# Editing a nanobody against a charged multivesicular body protein

The target is a charged multivesicular body protein from Pentapetalae, possibly a single domain of it: MNLFNKKPDPKEALRDSKRGMQNATRGLEKEIGALQQEEKKLVAEIKRTAKTGNEAATKILARQLIRLRQQIANLQGSRAQMRHAQSSVAVGLKGANKAMETMNKWRLKSK

The starting nanobody, numbered sequentially along its chain, is: DVQLQASGGGSVQAGGSLRLSCVASQNISGFDFLGWYRQVPGSQRERVALIIAGLTLYAGSVEGRFTISRDNAKNSIYLQMNNLKPEDSAVYYCRAEGSRDYWGQGTQVTVSS

This is the structural model for those sequences.
């Protein structure tokens, strides 16, 4: 039988989805933190370069800062979307847990 | 297309303060490069303060004493100069750079000991 997509119980499917979202959120938070550290380094480099009077290099670094800030803003938006989805999964998990508890009681009772 | 009018220069004693103003004839909210420069006769124009990419940057000789700012509603760029020294005496020029590079006419600052 090549059909390996038999539906698992709803509680297990929701737990897997929750775990995946938590891992993705942790990854986003790590990446945002790493880029914010790069932002601090880039700002310091811009200040050092500006003090040397090298305007061309200062402008190039400033353009890089603008791009980096846009990347951080994009990830912060993704994090907000992920946090909203986690709330929806949490509500679904409470419903699925109650449904599974009810079905488990019926299964035990019919035995 | 954009005209910059600098003002606010004058004579002060060392330790004094001045505030330079630069009024643009058009909206400056779209300029990412705004600055103040100064020049003494016989020398090249040197950068004093810069707003670029939301950062304020200063020459080492003025850091902690000068503050650059902008007021987009008034189409203006400012340079607050505190604790002035004789070495700060120069003609000060404002600059705005976008697709083209615009300079003000200059305003003289003279600091006597």
């Amino acid at each position: 039988m090549n059909l390996f997509n038999k539906k698992p119980d709803p509680k297990e499917a929701l737990r897997d989805s929750k775990r995946g979202m938590q891992n993705a959120t942790r990854g986003l938070e790590k990446e945002i933190g790493a880029l914010q550290q790069e932002e601090k380094k880039l700002v310091a480099e811009i200040k050092r370069t500006a003090k040397t009077g090298n305007e061309a290099a200062t402008k190039i670094l400033a353009r890089q800062l603008i791009r980096l800030r846009q990347q951080i803003a994009n990830l912060q938006g993704s994090r907000a979307q992920m946090r909203h989805a986690q709330s929806s999964v949490a509500v679904g998990l409470k419903g699925a847990n109650k449904a599974m508890e009810t079905m488990n009681k019926w299964r035990l009772k019919s035995k | 297309d954009v005209q910059l009018q600098a003002s606010g220069g004058g004579s002060v004693q060392a330790g004094g303060s001045l505030r330079l103003s630069c009024v643009a004839s058009q909206n400056i909210s779209g300029f990412d490069f705004l600055g103040w420069y100064r020049q003494v006769p016989g020398s090249q124009r040197e950068r004093v303060a810069l707003i670029i990419a939301g950062l304020t940057l200063y020459a080492g000789s003025v850091e902690g004493r000068f503050t650059i700012s902008r007021d987009n509603a008034k189409n203006s760029i400012y340079l607050q100069m505190n604790n002035l020294k004789p070495e700060d005496s120069a003609v000060y020029y404002c600059r705005a750079e976008g697709s083209r590079d615009y300079w003000g006419q200059g305003t003289q600052v003279t600091v006597s000991s």

All structures and binding changes here are computer predictions, not measurements.

## Step 1: L57R

Binder L57, in the CDR2 loop, rests against target I46, K47 and A50. Is L57R predicted to be neutral for binding?

No, it is predicted to be detrimental, and the starting design stays. The variant cannot be placed reliably on the target. Arginine probably suits this spot poorly because it brings positive charge to a nonpolar contact beside target K47.

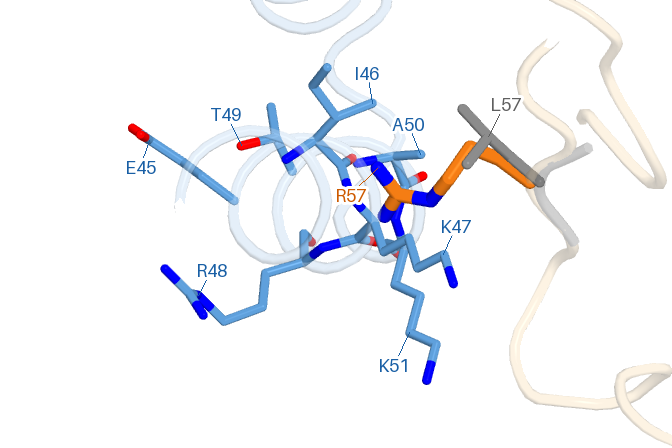
L57R is laid onto the earlier design's pose near target I46, K47, A50 and K51, with the old side chain gray, the new one orange and target residues blue. Dashes in these pictures mark polar contacts in a single prediction; the text counts only contacts that most of the models share.

## Step 2: E97R

Binder E97, in CDR3, forms a salt bridge with target K59. What is the predicted verdict on E97R: tighter, looser or the same binding?

Looser in the prediction, so E97 stays. No dependable pose emerges, but reversing the charge plausibly turns attraction to the lysine into repulsion.

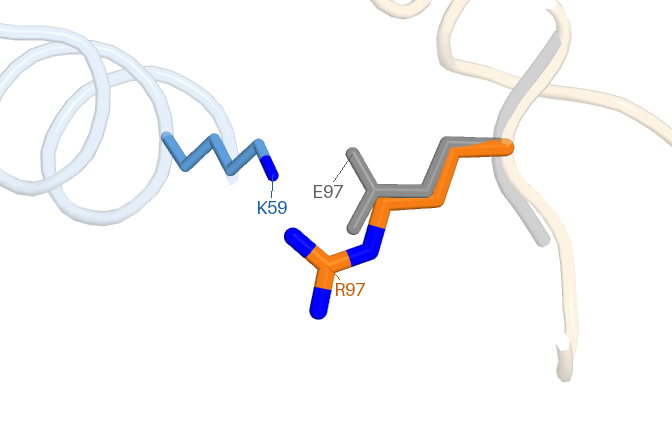
E97R is laid onto the earlier design's pose beside target K59.

## Step 3: E97Y

E97Y replaces the same binder glutamate, the partner of target K59, with an uncharged aromatic residue. Is this variant predicted to strengthen or weaken binding?

Neither; predicted binding stays about the same, and the edit is not kept. The tyrosine's contacts are uncertain. Together with step 2, this suggests that losing the negative charge costs less than introducing a positive one.

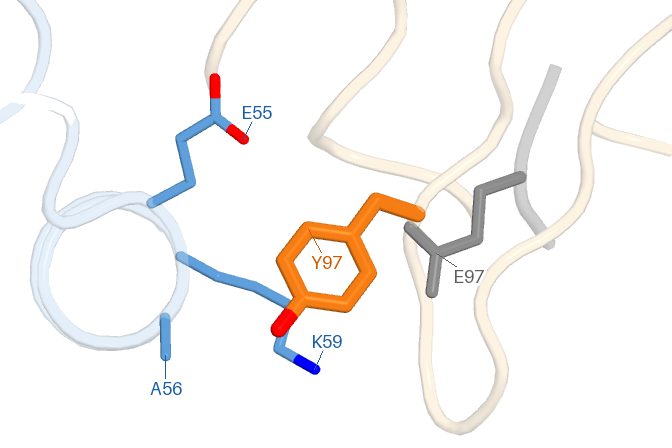
E97Y is shown with target E55, A56 and K59.

## Step 4: R95N

Binder R95, in CDR3, forms a salt bridge with target E55 but also lies near the positive charge of target K59. How does modelled binding shift, if at all, with R95N?

It shifts upward in the model, making this the best design so far. N95 has no lasting contact with the target. Elsewhere, binder F33 gains contact with target A62 and R63, and binder framework residue Y37 gains a hydrogen bond to target K59. In this setting, relief of repulsion and the new contacts may outweigh the lost salt bridge.

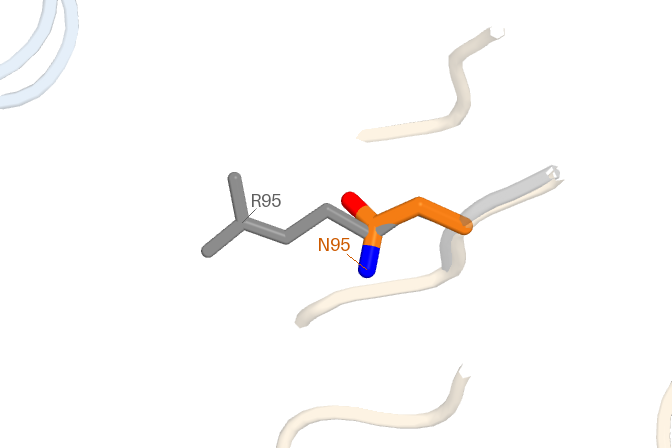
R95N is shown with the earlier binder laid onto the variant's pose and no target residue near enough to draw.

## Step 5: L55V

Binder L55, in CDR2, nestles against the hydrophobic target residues V43, I46 and L65. What is L55V likely to do to binding?

It is predicted to diminish it, and the R95N design is retained. The variant's placement is unclear. Valine is shorter than leucine and may reach this patch less well with the rest of the binder as it stands.

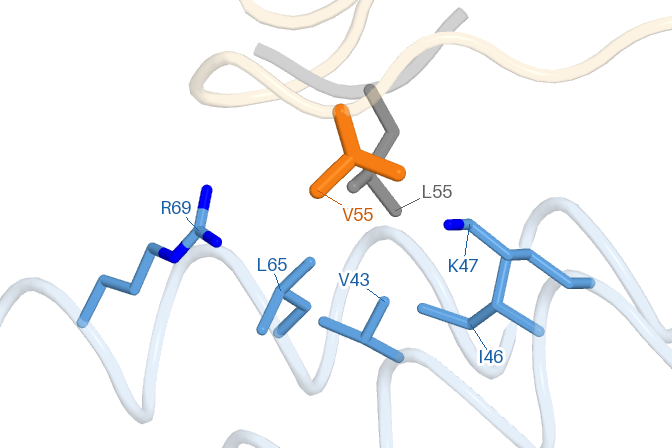
L55V is shown with target V43, I46, K47, L65 and R69.

## Step 6: G54E

Binder G54, in CDR2, only grazes target R69. Is G54E expected to be neutral as far as binding goes?

Yes, it is predicted to be about neutral, and glycine stays. E54 also makes only glancing contact with target R69. Opposite charges could pair here, but no salt bridge appears, which may explain the lack of gain.

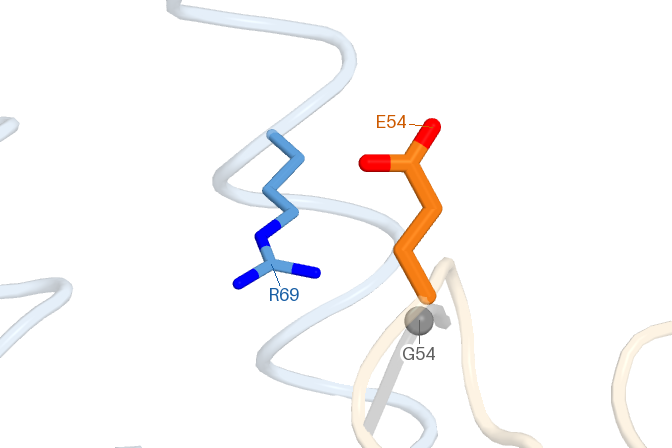
G54E is shown with target R69.

## Step 7: L55V, N95R and E97S

In the best design so far, binder L55 touches target V43, I46 and L65, binder N95 has no regular partner, and binder E97 forms salt bridges with target K59 and R63. What is the predicted verdict on L55V, N95R and E97S together: tighter, looser or the same?

Tighter, by prediction, and all three edits carry forward. The binder shifts on the target. V55 meets target V43, I46 and K47, the restored R95 forms a salt bridge with target E55, and S97 hydrogen-bonds to target K59. Binder I52 gains contact with target I46 and T58, binder F33 trades target A62 and R63 for E55, and binder Y37 loses its hydrogen bond to target E55.

No single edit can take the credit. L55V alone is unfavorable in step 5, and N95R undoes step 4, so the value of these residues seems to depend on their neighbors and the pose.

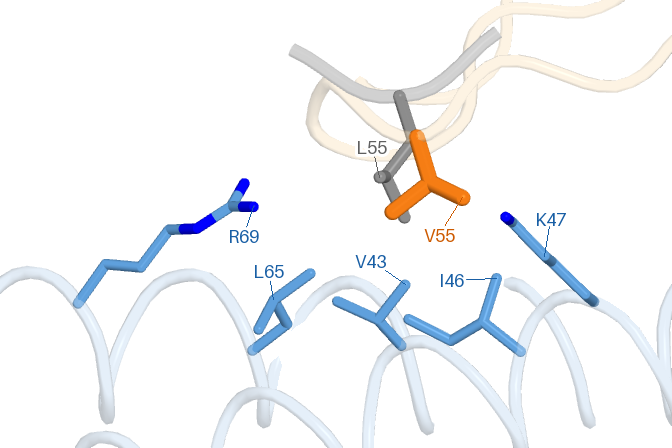
L55V is shown with target V43, I46, K47, L65 and R69.

## Step 8: F33L

Binder F33, in CDR1, now lies against target E55, T58 and K59. Is the F33L variant predicted to strengthen or weaken binding?

It is predicted to weaken it greatly, so F33 stays. No trustworthy pose is found. Leucine remains hydrophobic, but probably cannot replace the broad ring that covers the threonine and the carbon stretches of the two charged side chains.

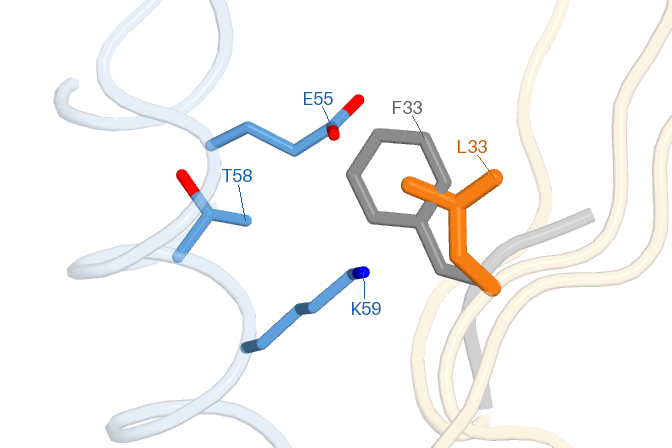
F33L is shown with target E55, T58 and K59.

## Step 9: G98D

Binder G98, in CDR3, hydrogen-bonds to target K59 through its backbone. How does computed binding shift, if at all, with G98D?

Computed binding hardly shifts, and the edit is left out. D98 makes the same backbone bond and adds no salt bridge. A main-chain contact can survive a change of side chain, which likely explains the tolerance.

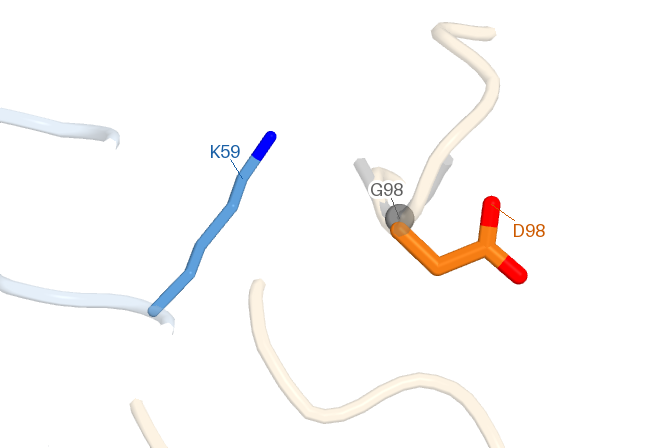
G98D is shown with target K59.

## Step 10: V55D

Binder V55 sits against target V43, I46 and K47. What is V55D likely to do to binding?

It is expected to diminish it sharply, and valine stays. The model gives no reliable arrangement for this variant. Burying a carboxylate against the target's valine and isoleucine would strip it of water, a cost the nearby lysine apparently does not repay.

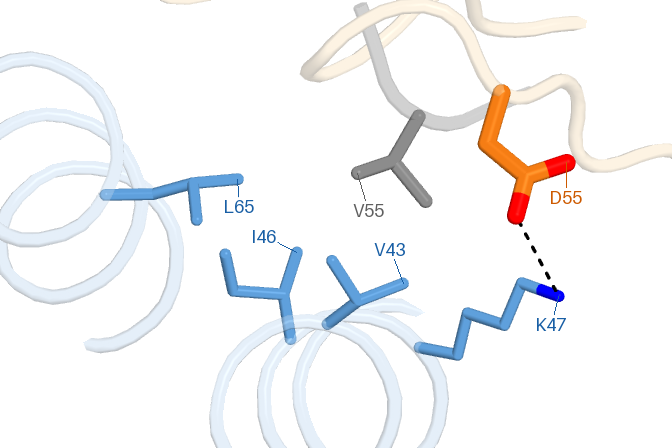
V55D is shown with target V43, I46, K47 and L65.

## Step 11: L57M

In the present pose, binder L57 touches target K47 and K51. Is L57M predicted to be a neutral edit?

Yes, predicted binding is about the same, so leucine remains. M57 keeps both contacts and also reaches target A50. A flexible nonpolar chain of similar size seems to lie along the lysines about as well as leucine does.

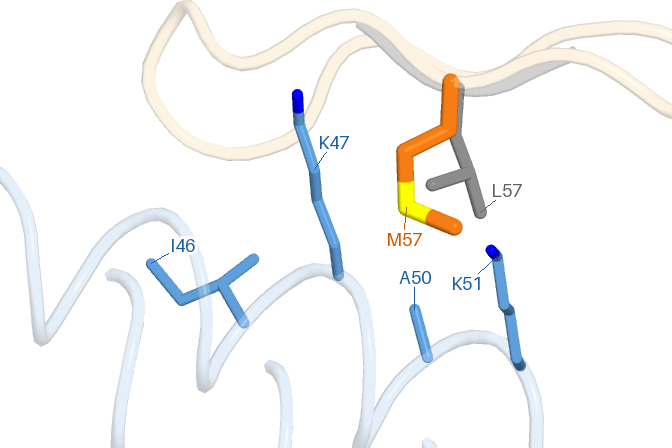
L57M is shown with target I46, K47, A50 and K51.

## Step 12: G54Q, V55F and T56Q

In the binder's CDR2, G54 brushes target R69, V55 contacts target V43, I46 and K47, and T56 just reaches target K47. Do G54Q, V55F and T56Q together give tighter, looser or the same predicted binding?

Far looser in the prediction, and none is kept. The new contacts cannot be assigned with confidence. All three edits add bulk, and phenylalanine may crowd the patch that valine occupies, but their separate effects are unknown.

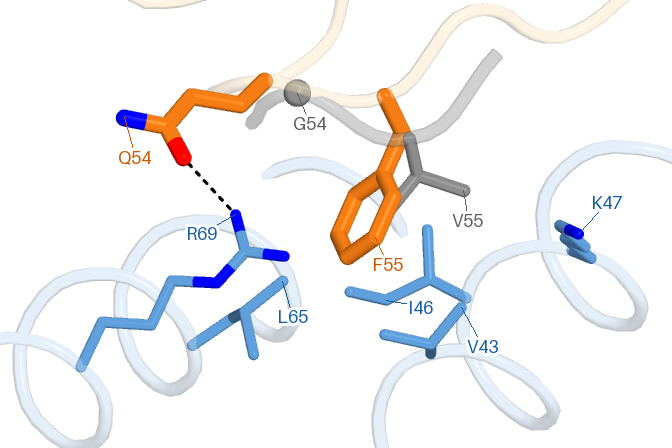
V55F and G54Q are shown with target V43, I46, K47, L65 and R69.

## Step 13: A53Q, V55D and G98D

Binder A53, in CDR2, touches target A62 and I66, and its backbone hydrogen-bonds to target R69. Binder V55 meets target V43, I46 and K47, while the backbone of binder G98 bonds to target K59. Are A53Q, V55D and G98D together predicted to strengthen or weaken binding?

They are predicted to weaken it greatly, and all are dropped. There is no credible pose to inspect. V55D could account for the loss, since it is very damaging alone while G98D alone is neutral. The effect of A53Q cannot be separated out.

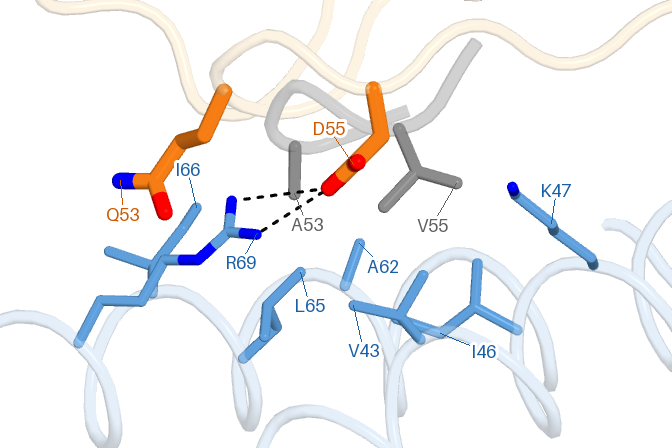
V55D and A53Q are shown with target V43, I46, K47, A62, I66 and R69.

## Step 14: S29A

Binder S29, in CDR1, makes no consistent contact with the target. How does modelled binding shift, if at all, with S29A?

It stays about level in the model, and serine is retained. A29 has no regular partner either, so removing the hydroxyl probably leaves the interface undisturbed.

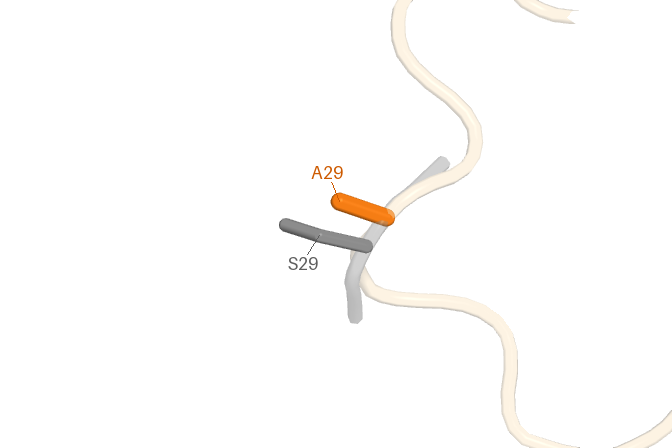
S29A is shown with no target residue near enough to draw.

## Step 15: S97T

Binder S97 hydrogen-bonds to target K59. What is S97T likely to do to binding?

It is predicted to diminish it severely, so serine stays. The variant has no well-defined placement, and contacts do not explain the loss. Threonine keeps the hydroxyl, but its branching near the backbone might disturb the loop. Size alone is a doubtful explanation, because tyrosine is tolerated here in the starting design.

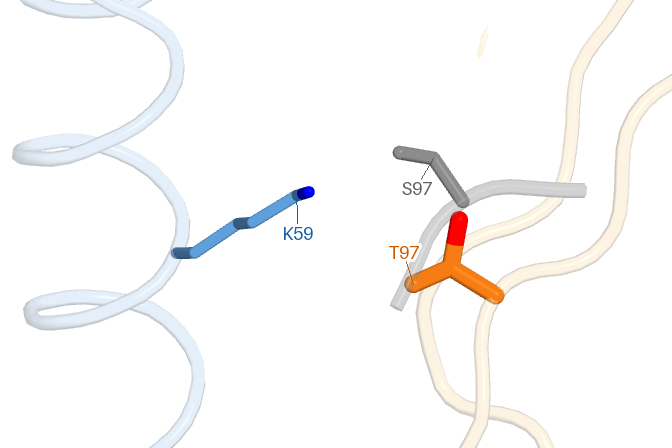
S97T is shown with target K59.

## Step 16: L57F

L57F puts an aromatic ring where the binder's leucine touches target K47 and K51. Is the edit expected to be neutral for binding?

No, it is predicted to be strongly detrimental and is discarded. F57 contacts target A50 and K51 but not K47. Binder framework residue R47 loses its hydrogen bond to the backbone of target A50, and binder G98 loses its backbone bond to target K59. The rigid ring may nudge the binder out of position in a way that flexible methionine does not.

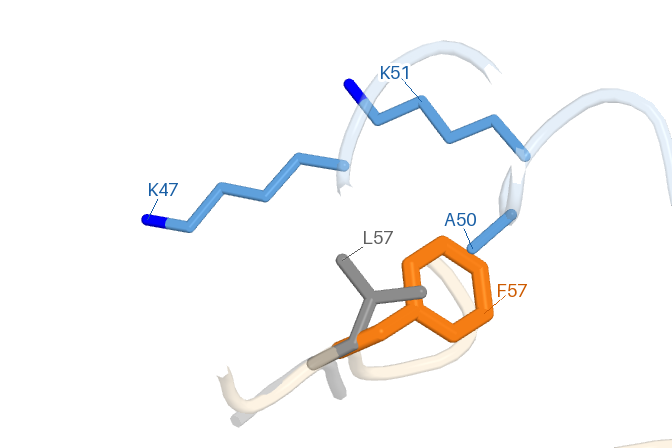
L57F is shown with target K47, A50 and K51.

## Step 17: D32H

Binder D32, in CDR1, lies against target I66. What is the predicted verdict on D32H: tighter, looser or the same binding?

Tighter in the prediction, and the edit is kept. H32 touches the same isoleucine, so no new partner for this residue explains the gain. A mostly uncharged ring plausibly suits that hydrophobic side chain better than a carboxylate does.

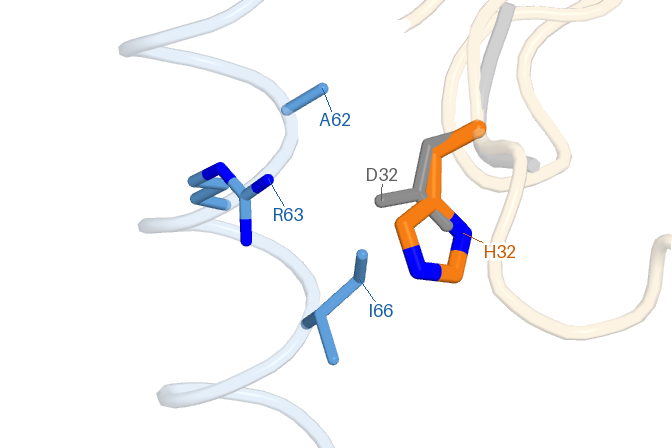
D32H is shown with target A62, R63 and I66.

## What this target wants from a binder

The best design overall is: DVQLQASGGGSVQAGGSLRLSCVASQNISGFHFLGWYRQVPGSQRERVALIIAGVTLYAGSVEGRFTISRDNAKNSIYLQMNNLKPEDSAVYYCRASGSRDYWGQGTQVTVSS

It differs from the start by D32H, L55V and E97S, with position 95 back at arginine. Its predicted binding is far better than that of the starting design, though the modelled interface is only moderately certain.

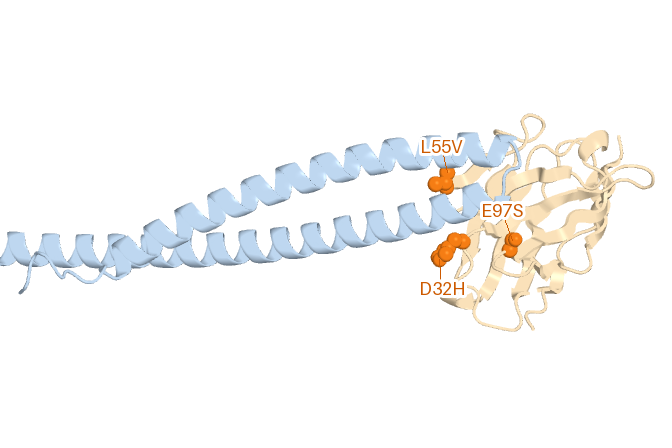
The whole final complex is shown with the target pale blue, the binder pale orange and the side chains that differ from the start as orange spheres.

The predictions favor a CDR2 that lays modestly sized nonpolar side chains on the target's helices. Binder I52 meets target I46 and T58, and binder A53 meets target A62 and I66 while its backbone bonds to target R69. Binder V55 covers target V43, I46 and K47, although valine is favored only alongside the other edits of step 7. Binder position 57 accepts leucine or methionine against target K47, A50 and K51, and binder R47 adds a hydrogen bond to the backbone of target A50.

In CDR1, the predictions favor rings: binder F33 against target E55, T58 and K59, and binder H32 against target I66. In CDR3 they favor polar contacts, with binder R95 pairing with target E55 in the final pose, and both S97 and the G98 backbone bonding to target K59.

The predictions argue against aspartate at binder position 55, arginine or phenylalanine at 57, leucine at 33, arginine or threonine at 97, and enlarging 54 through 56 together. Adding negative charge at 54 or 98 brings no predicted gain, despite the positive target residues nearby.